The starting design was a 69-residue, three-helix minibinder against a DUF2147 domain-containing protein from Gammaproteobacteria. All structures and binding changes here were predicted by computer, not measured in the lab.

Target: MLLLIPALAWADPADAIVGDWLVASGDAVIRIARNGDSYDGHIVWQLHDTYGPEDGPELDGKPVVDRHNSDPAQRSRTLDGLRLLWDLHYDPENQEWNGGRVYDADNGHTFSCQMWIIDADHLKLRGYFGISLIGGTSIWSRTRKIPP

Starting binder: MFNFLSEAFIKALRARVEYAKESGEYTDDEVDEIESVANEFIEDYEENGGYVASFRLDYLEERLERLFR

Here is the predicted structure of the unmutated complex.
């Protein structure tokens, strides 16, 4: 009776990070999805798509764009739909996603990243330098409804 | 957005420098370089209210990746 349970009968634990996640700051939702044997993530919502007075007089009223990108040709693009995460691979032995990269548009830097599920509605993302391991953490909250 | 560049990041950077000074794994010249690179970054971070230009962060990563084992 080795074939009584089809593959669809159990959830793939690697897919636990699939879904929509509100970032720690609350100003973006990232959609994480399977991409072949890895996972990537894209911005699907921003709290603000226009700079305000708090961003200074040179930015106030202008569209939020990828202005810190090291490639000048990319600096005028909006962040809508931008891929921020890629190459995350599930490690079932340690129950973590490793090997990823995360692009932080706030400074234009791409970090190494790894990720854990804290509970059904929270994940922890660590962005770090790949050898020295200096980095920071961010806790994201699962959202089932994109804000207006 | 992600808040990776926070006081916790600075604290981790300082701790890594202290490890280099106390571990015995690095030459005096390597420790001096590690301290110089880290202190320059921390001063820039503090002077600019936590904002750091991408070339500074790229430089920090490049230098630390070469120096740390």
């Amino acid at each position: 009776m080795l074939l009584l349970i089809p593959a669809l009968a159990w959830a793939d634990p690697a897919d636990a990070i699939v879904g929509d996640w509100l970032v720690a700051s609350g100003d973006a939702v990232i959609r994480i999805a399977r991409n072949g044997d890895s996972y990537d993530g894209h911005i699907v919502w921003q709290l603000h798509d226009t700079y305000g007075p708090e961003d200074g007089p040179e930015l106030d009223g202008k569209p939020v764009v990828d202005r810190h990108n090291s490639d000048p040709a990319q600096r005028s693009r909006t962040l809508d739909g931008l891929r921020l995460l890629w190459d995350l691979h599930y490690d079932p032995e340690n129950q973590e996603w490793n090997g990823g990269r995360v692009y932080d548009a706030d400074n234009g830097h791409t970090f190494s990243c790894q990720m854990w599920i804290i509970d059904a509605d929270h994940l922890k993302l660590r962005g770090y330098f790949g050898i020295s391991l200096i980095g920071g953490t961010s806790i994201w909250s699962r959202t089932r409804k994109i804000p207006p | 957005m992600f808040n990776f560049l926070s006081e916790a990041f600075i604290k981790a950077l300082r701790a890594r420098v202290e490890y280099a000074k106390e571990s015995g794994e690095y030459t005096d010249d390597e420790v001096d370089e590690i301290e110089s690179v880290a202190n320059e970054f921390i001063e820039d971070y503090e002077e600019n209210g936590g904002y750091v230009a991408s070339f500074r962060l790229d430089y920090l990563e490049e230098r630390l990746e070469r120096l740390f084992r």

The binder's N-terminal loop lay across the target's strands, with F2 against target V23, L84 and W140, and F4 against target V102, F111 and L125. Helices 1 and 3 flanked target F129 and the loop after it, while binder D58 and E61 hydrogen-bonded to target H109. Below, residues are the binder's unless marked as the target's.

## Mutant 1

F2->P/F9->M/L57->F was predicted to bind worse than the start. The binder shifted, and P2 only grazed the target where F2 had sat among hydrophobic residues. M9 in helix 1 and F57 in helix 3 both met target F111 and F129, but M1 lost its backbone hydrogen bonds. No single replacement could be blamed.

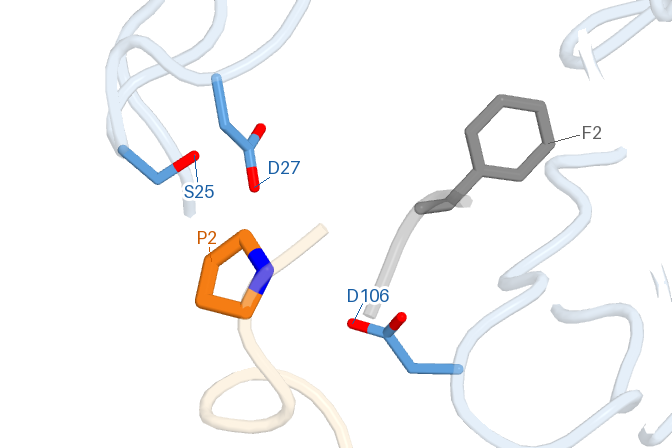
F2->P near target S25, D27 and D106, with the old binder laid onto the new pose, the old side chain gray, the new one orange and target residues blue. In every panel, a dashed line is a polar contact in that particular model; the discussion ignores those that don't recur across predictions.

## Mutant 2

With D58->L, predicted binding was essentially unchanged, and the start remained the running best. This helix 3 position traded its hydrogen bond to target H109 for packing on the same residue, suggesting that the bond was replaceable.

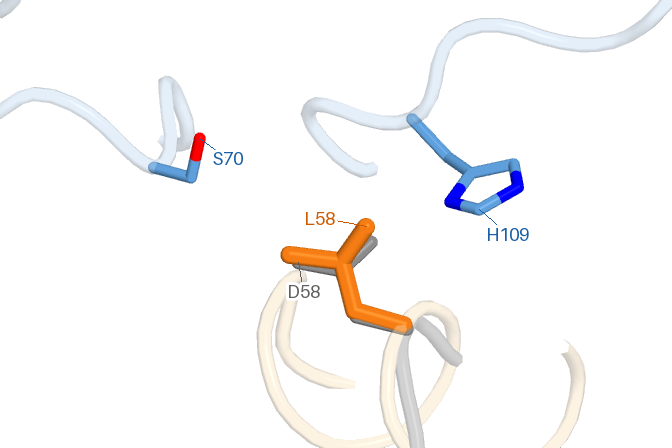
D58->L beside target S70 and H109.

## Mutant 3

S6->N left predicted affinity about level and was not kept. Serine in this loop position had no steady contact, and asparagine only brushed target T137. Nearby, M1 exchanged target V23 for target I43.

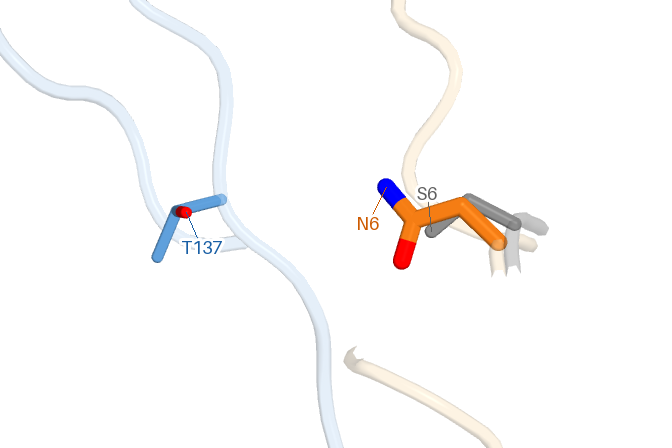
S6->N next to target T137.

## Mutant 4

F9->M/S54->A/L57->F was predicted to destabilize the complex severely. F9 had rested on target F129, I134 and G135, S54 on target G108, and L57 on target N107, H109, F111 and F129. The mutant could not be placed reliably, so there were no new contacts to interpret.

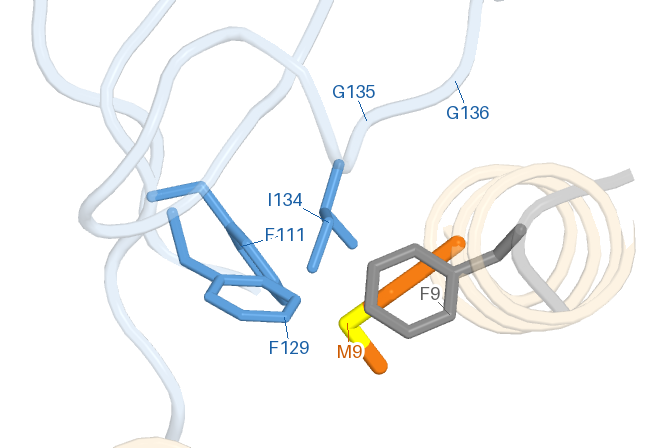
F9->M with target F111, F129 and I134.

## Mutant 5

Predicted affinity fell sharply with Y51->L/E61->F. Loop residue Y51 had hydrogen-bonded to target H68, and E61 to target H109. Neither new side chain can make those bonds, which may have mattered, but the pose was too uncertain to tell.

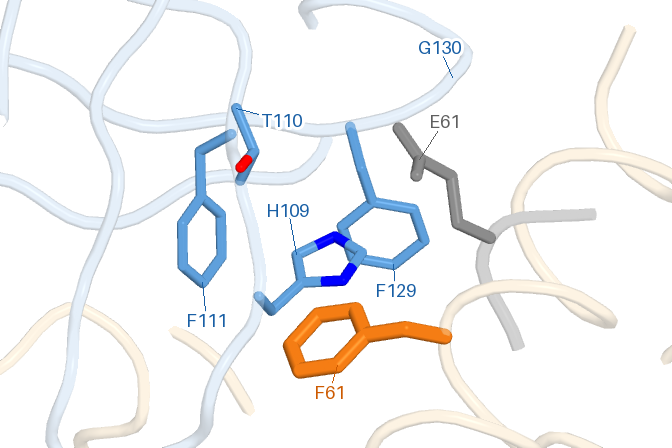
E61->F with target H109, F111 and F129.

## Mutant 6

M1->K/E61->Q was predicted to bind much worse. Lysine gave up methionine's packing on target V23 and A28, a nonpolar patch that probably suits a charge poorly. Q61 still touched target F129 but lost the hydrogen bond to target H109. Either replacement could have been responsible.

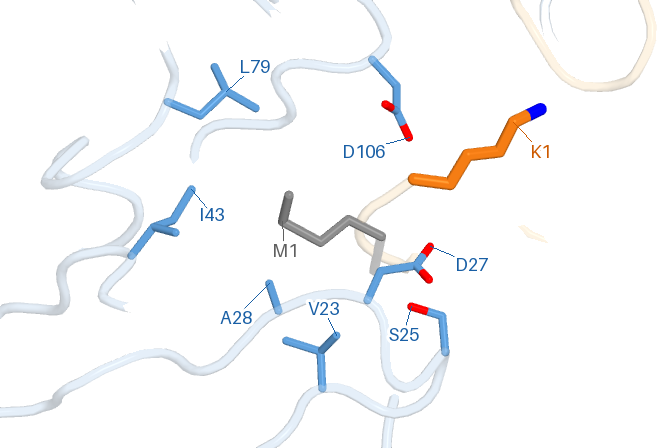
M1->K among target V23, S25, D27, A28 and D106.

## Mutant 7

F2->P/F41->L/S54->A improved predicted binding and became the running best. Unlike in mutant 1, P2 stayed against target V23, L84 and W140, where its compact, rigid ring plausibly fit well. In helix 2, L41 reached target F129, whereas F41 had made no steady contact.

A54 in helix 3 still met target G108, and added packing on target H109 and a backbone-to-backbone hydrogen bond with target N107. M1 also moved, toward target D27, I43 and L79. The credit belonged to the replacements as a set.

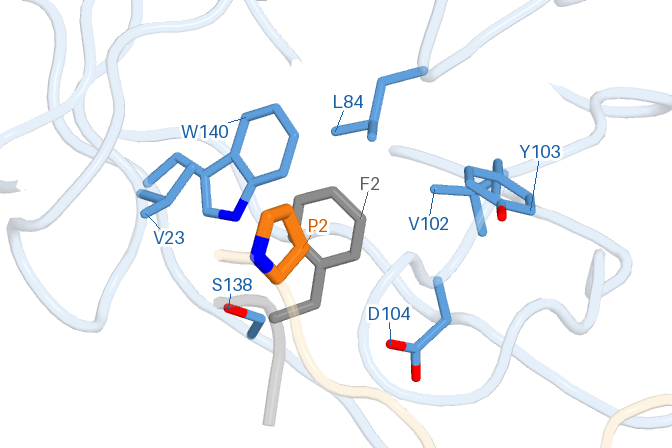
F2->P with target V23, L84 and W140.

## Mutant 8

On the new running best, F9->M alone greatly reduced predicted binding. F9 had been lodged among target F111, F129, I134 and G135, and no dependable pose emerged with methionine. The aromatic ring seemed important in this background.

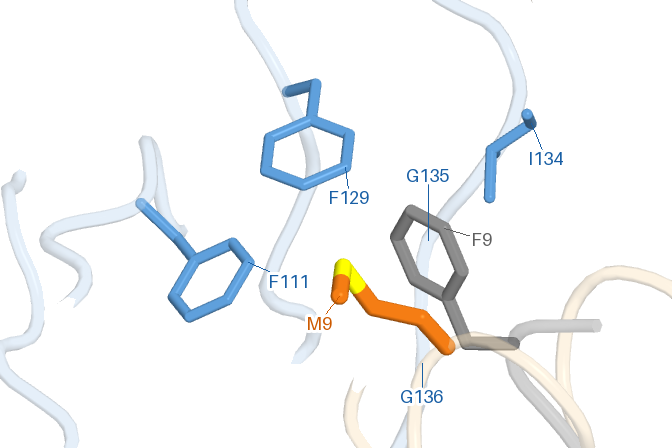
F9->M near target F111, F129, I134 and G135.

## Mutant 9

L57->F was predicted to destabilize the complex strongly. Leucine had touched target N107 and H109, while phenylalanine lay against target H109, F111 and F129. Meanwhile, A54 lost its backbone bond to target N107, F9 left target F111, and P2 left target V23. The larger ring may have won its contacts at the expense of the overall fit.

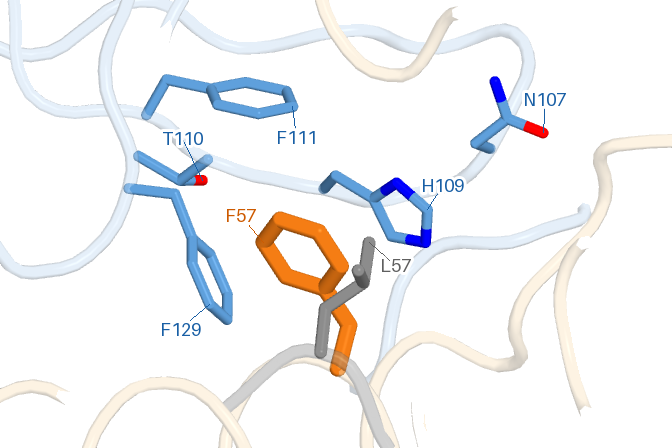
L57->F beside target N107, H109, F111 and F129.

## Mutant 10

For P2->W/L64->G/E65->W, predicted affinity fell steeply, and the binder's position was uncertain. Glycine removed the side chain that had covered target F129 and may have loosened helix 3. W65 lacked the carboxylate that had bonded to the backbone of target I131 and S132, and W2 was far bulkier than proline. Their effects could not be separated.

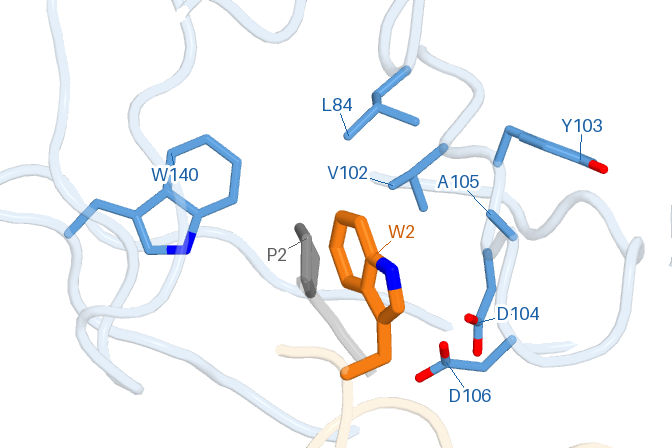
P2->W with target L84, V102, D104 and W140.

## Mutant 11

R16->F was predicted to stabilize the complex and was carried forward. Arginine in helix 1 had packed only against target I134, but phenylalanine spread over target I131, L133 and I134. This greasy loop probably suits an aromatic ring better than a charged group. L57 and L60 also gained contact with target F129, although F9 and P2 lost some packing.

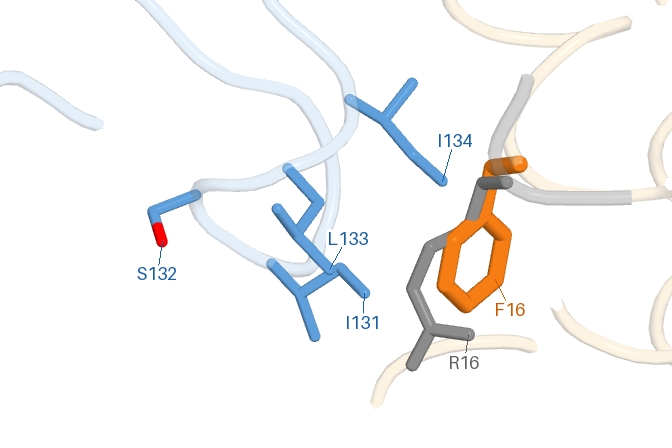
R16->F alongside target I131, L133 and I134.

## Mutant 12

F9->W/F16->V/L64->N was predicted to bind far worse. All three positions had packed on target F129 or the following loop, and the replacements made one larger, one smaller and one polar. That may have disrupted the hydrophobic cluster, but no trustworthy pose was available to check.

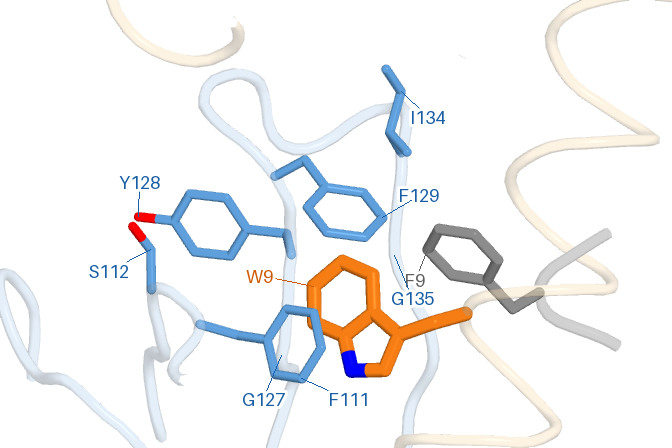
F9->W with target F111, F129 and I134.

## Mutant 13

Predicted binding was greatly reduced by P2->W/Y51->I. Tryptophan lost proline's packing on target L84 and W140 and merely skimmed target V102, D104 and D106, perhaps because it was too large to settle. I51 made no steady contact, whereas tyrosine had hydrogen-bonded to target H68 and leaned on target N107.

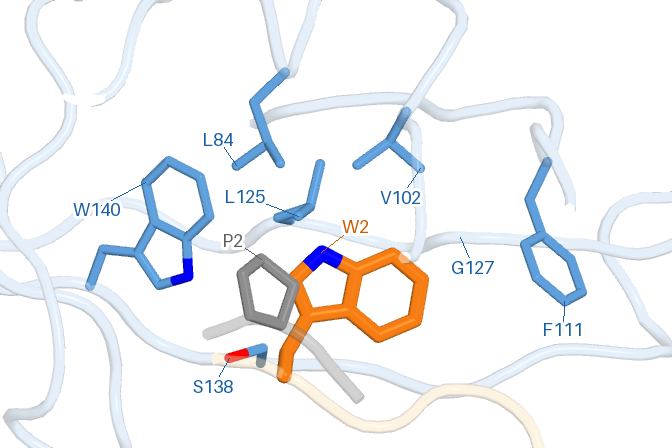
P2->W near target L84, V102, F111 and W140.

## Mutant 14

V37->I caused a large fall in predicted affinity. Neither side chain at this helix 2 position made steady contact with the target, yet M1 lost its backbone bond to target D27 and E61 left target G130. The extra methyl group may have disturbed the binder's own packing, but the contacts did not explain so large a loss.

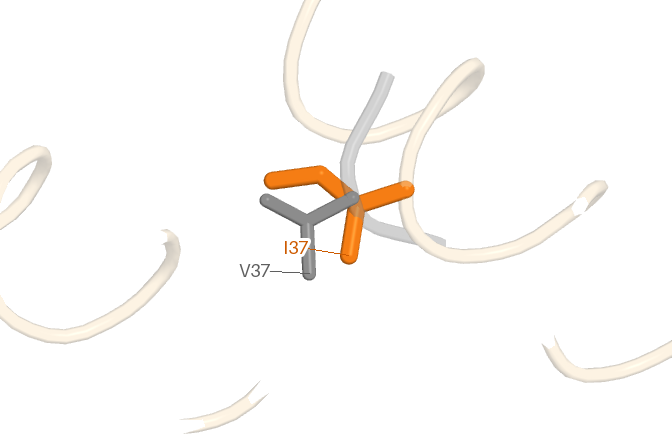
V37->I, with no target residue close enough to draw.

## Mutant 15

Predicted affinity rose with S6->N, which joined the running best. Neither residue touched the target steadily, and the only contact gained was P2 returning to target V23. The same replacement had been neutral in mutant 3, so an indirect, background-dependent effect on the loop seemed likely.

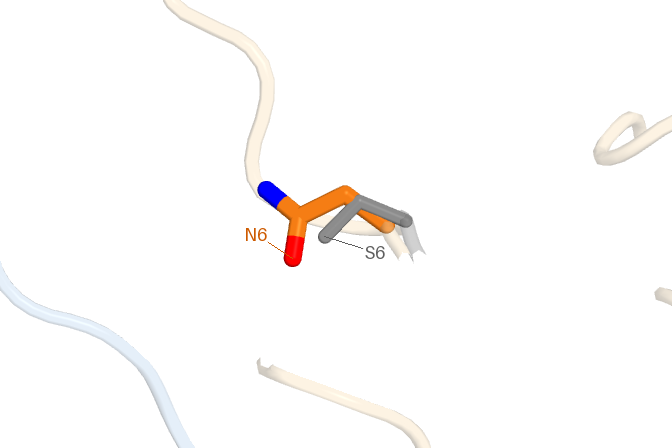
S6->N, with no target residue within drawing distance.

## Mutant 16

F9->M/N39->D/L57->F was predicted to destabilize the complex greatly. M9 and F57 both gained contact with target F111, while position 39 in helix 2 stayed off the interface. The binder shifted, and although N6 bonded to target N107, P2 lost target V23 and W140, and M1 lost its bond to target D27.

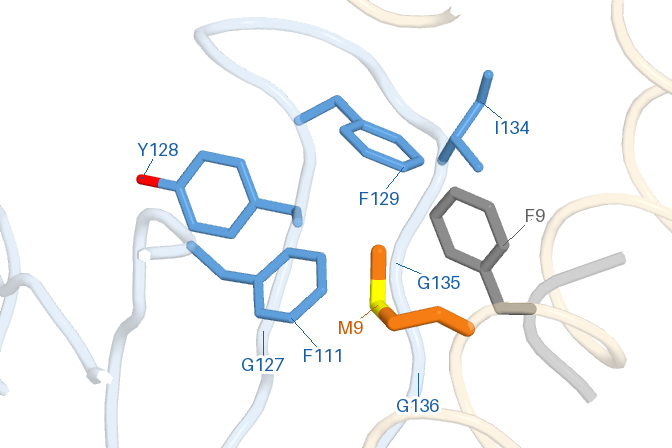
F9->M among target F111, G127, Y128, F129 and G135.

## Mutant 17

F9->M/N39->D was predicted to bind better and became the running best. M9 kept phenylalanine's contacts with target F129 and I134 and added target F111, Y128 and G135, perhaps because its flexible chain could follow the surface. L5 gained a backbone hydrogen bond to target D104, and A12 reached target I134.

Mutant 16 differed only by L57->F, which tied that loss to the larger side chain. Since F9->M alone had fared badly in mutant 8, methionine apparently depended on some combination of N6, F16 and D39. D39 had no steady target contact, so its role remained unexplained.

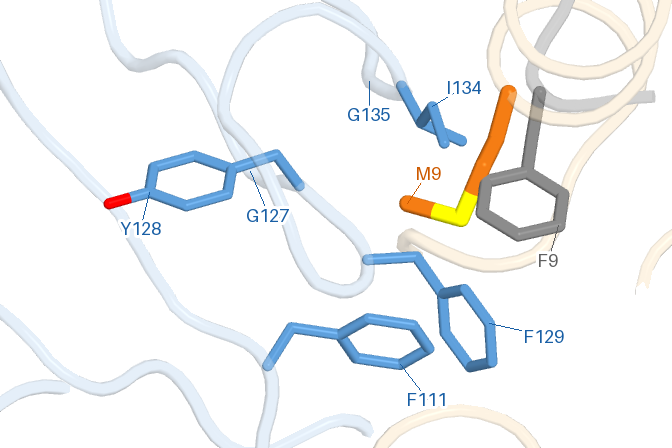
F9->M against target F111, Y128, F129, I134 and G135.

## The resulting design

Mutant 17 was the best overall and was predicted to bind far better than the start. It carried F2->P/S6->N/F9->M/R16->F/N39->D/F41->L/S54->A.

Final binder: MPNFLNEAMIKALRAFVEYAKESGEYTDDEVDEIESVADELIEDYEENGGYVAAFRLDYLEERLERLFR

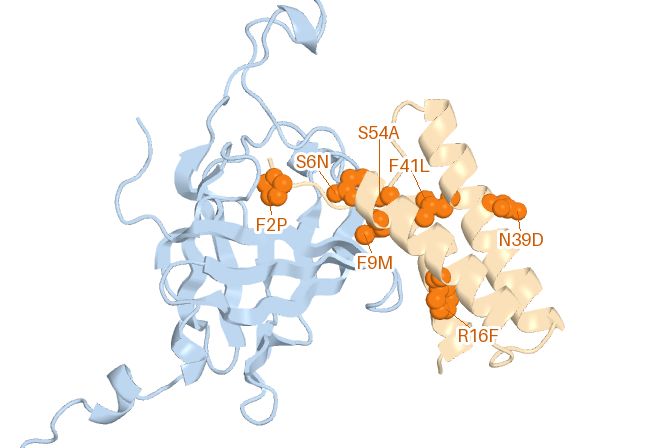
The final complex, with the target pale blue, the binder pale orange and side chains that differ from the start as orange spheres.

The predictions favored nonpolar coverage of two regions. On the target's strands, M1, P2 and F4 supplied the packing, supported by hydrogen bonds from the loop's backbone. Around target F129 and the I131 to I134 loop, the preferred arrangement was an aromatic ring at 16, leucines at 13, 41, 57, 60 and 64, and phenylalanine or methionine at 9, depending on background. Near target H109, it was a small residue at 54 and a hydrogen-bonding glutamate at 61, while 58 tolerated leucine.

The clearest thing to avoid was added bulk: phenylalanine at 57, and even isoleucine at 37, away from the interface. The predictions also disfavored lysine at 1, tryptophan at 2, and losing Y51, E61 or L64, though those changes were only tested in combinations.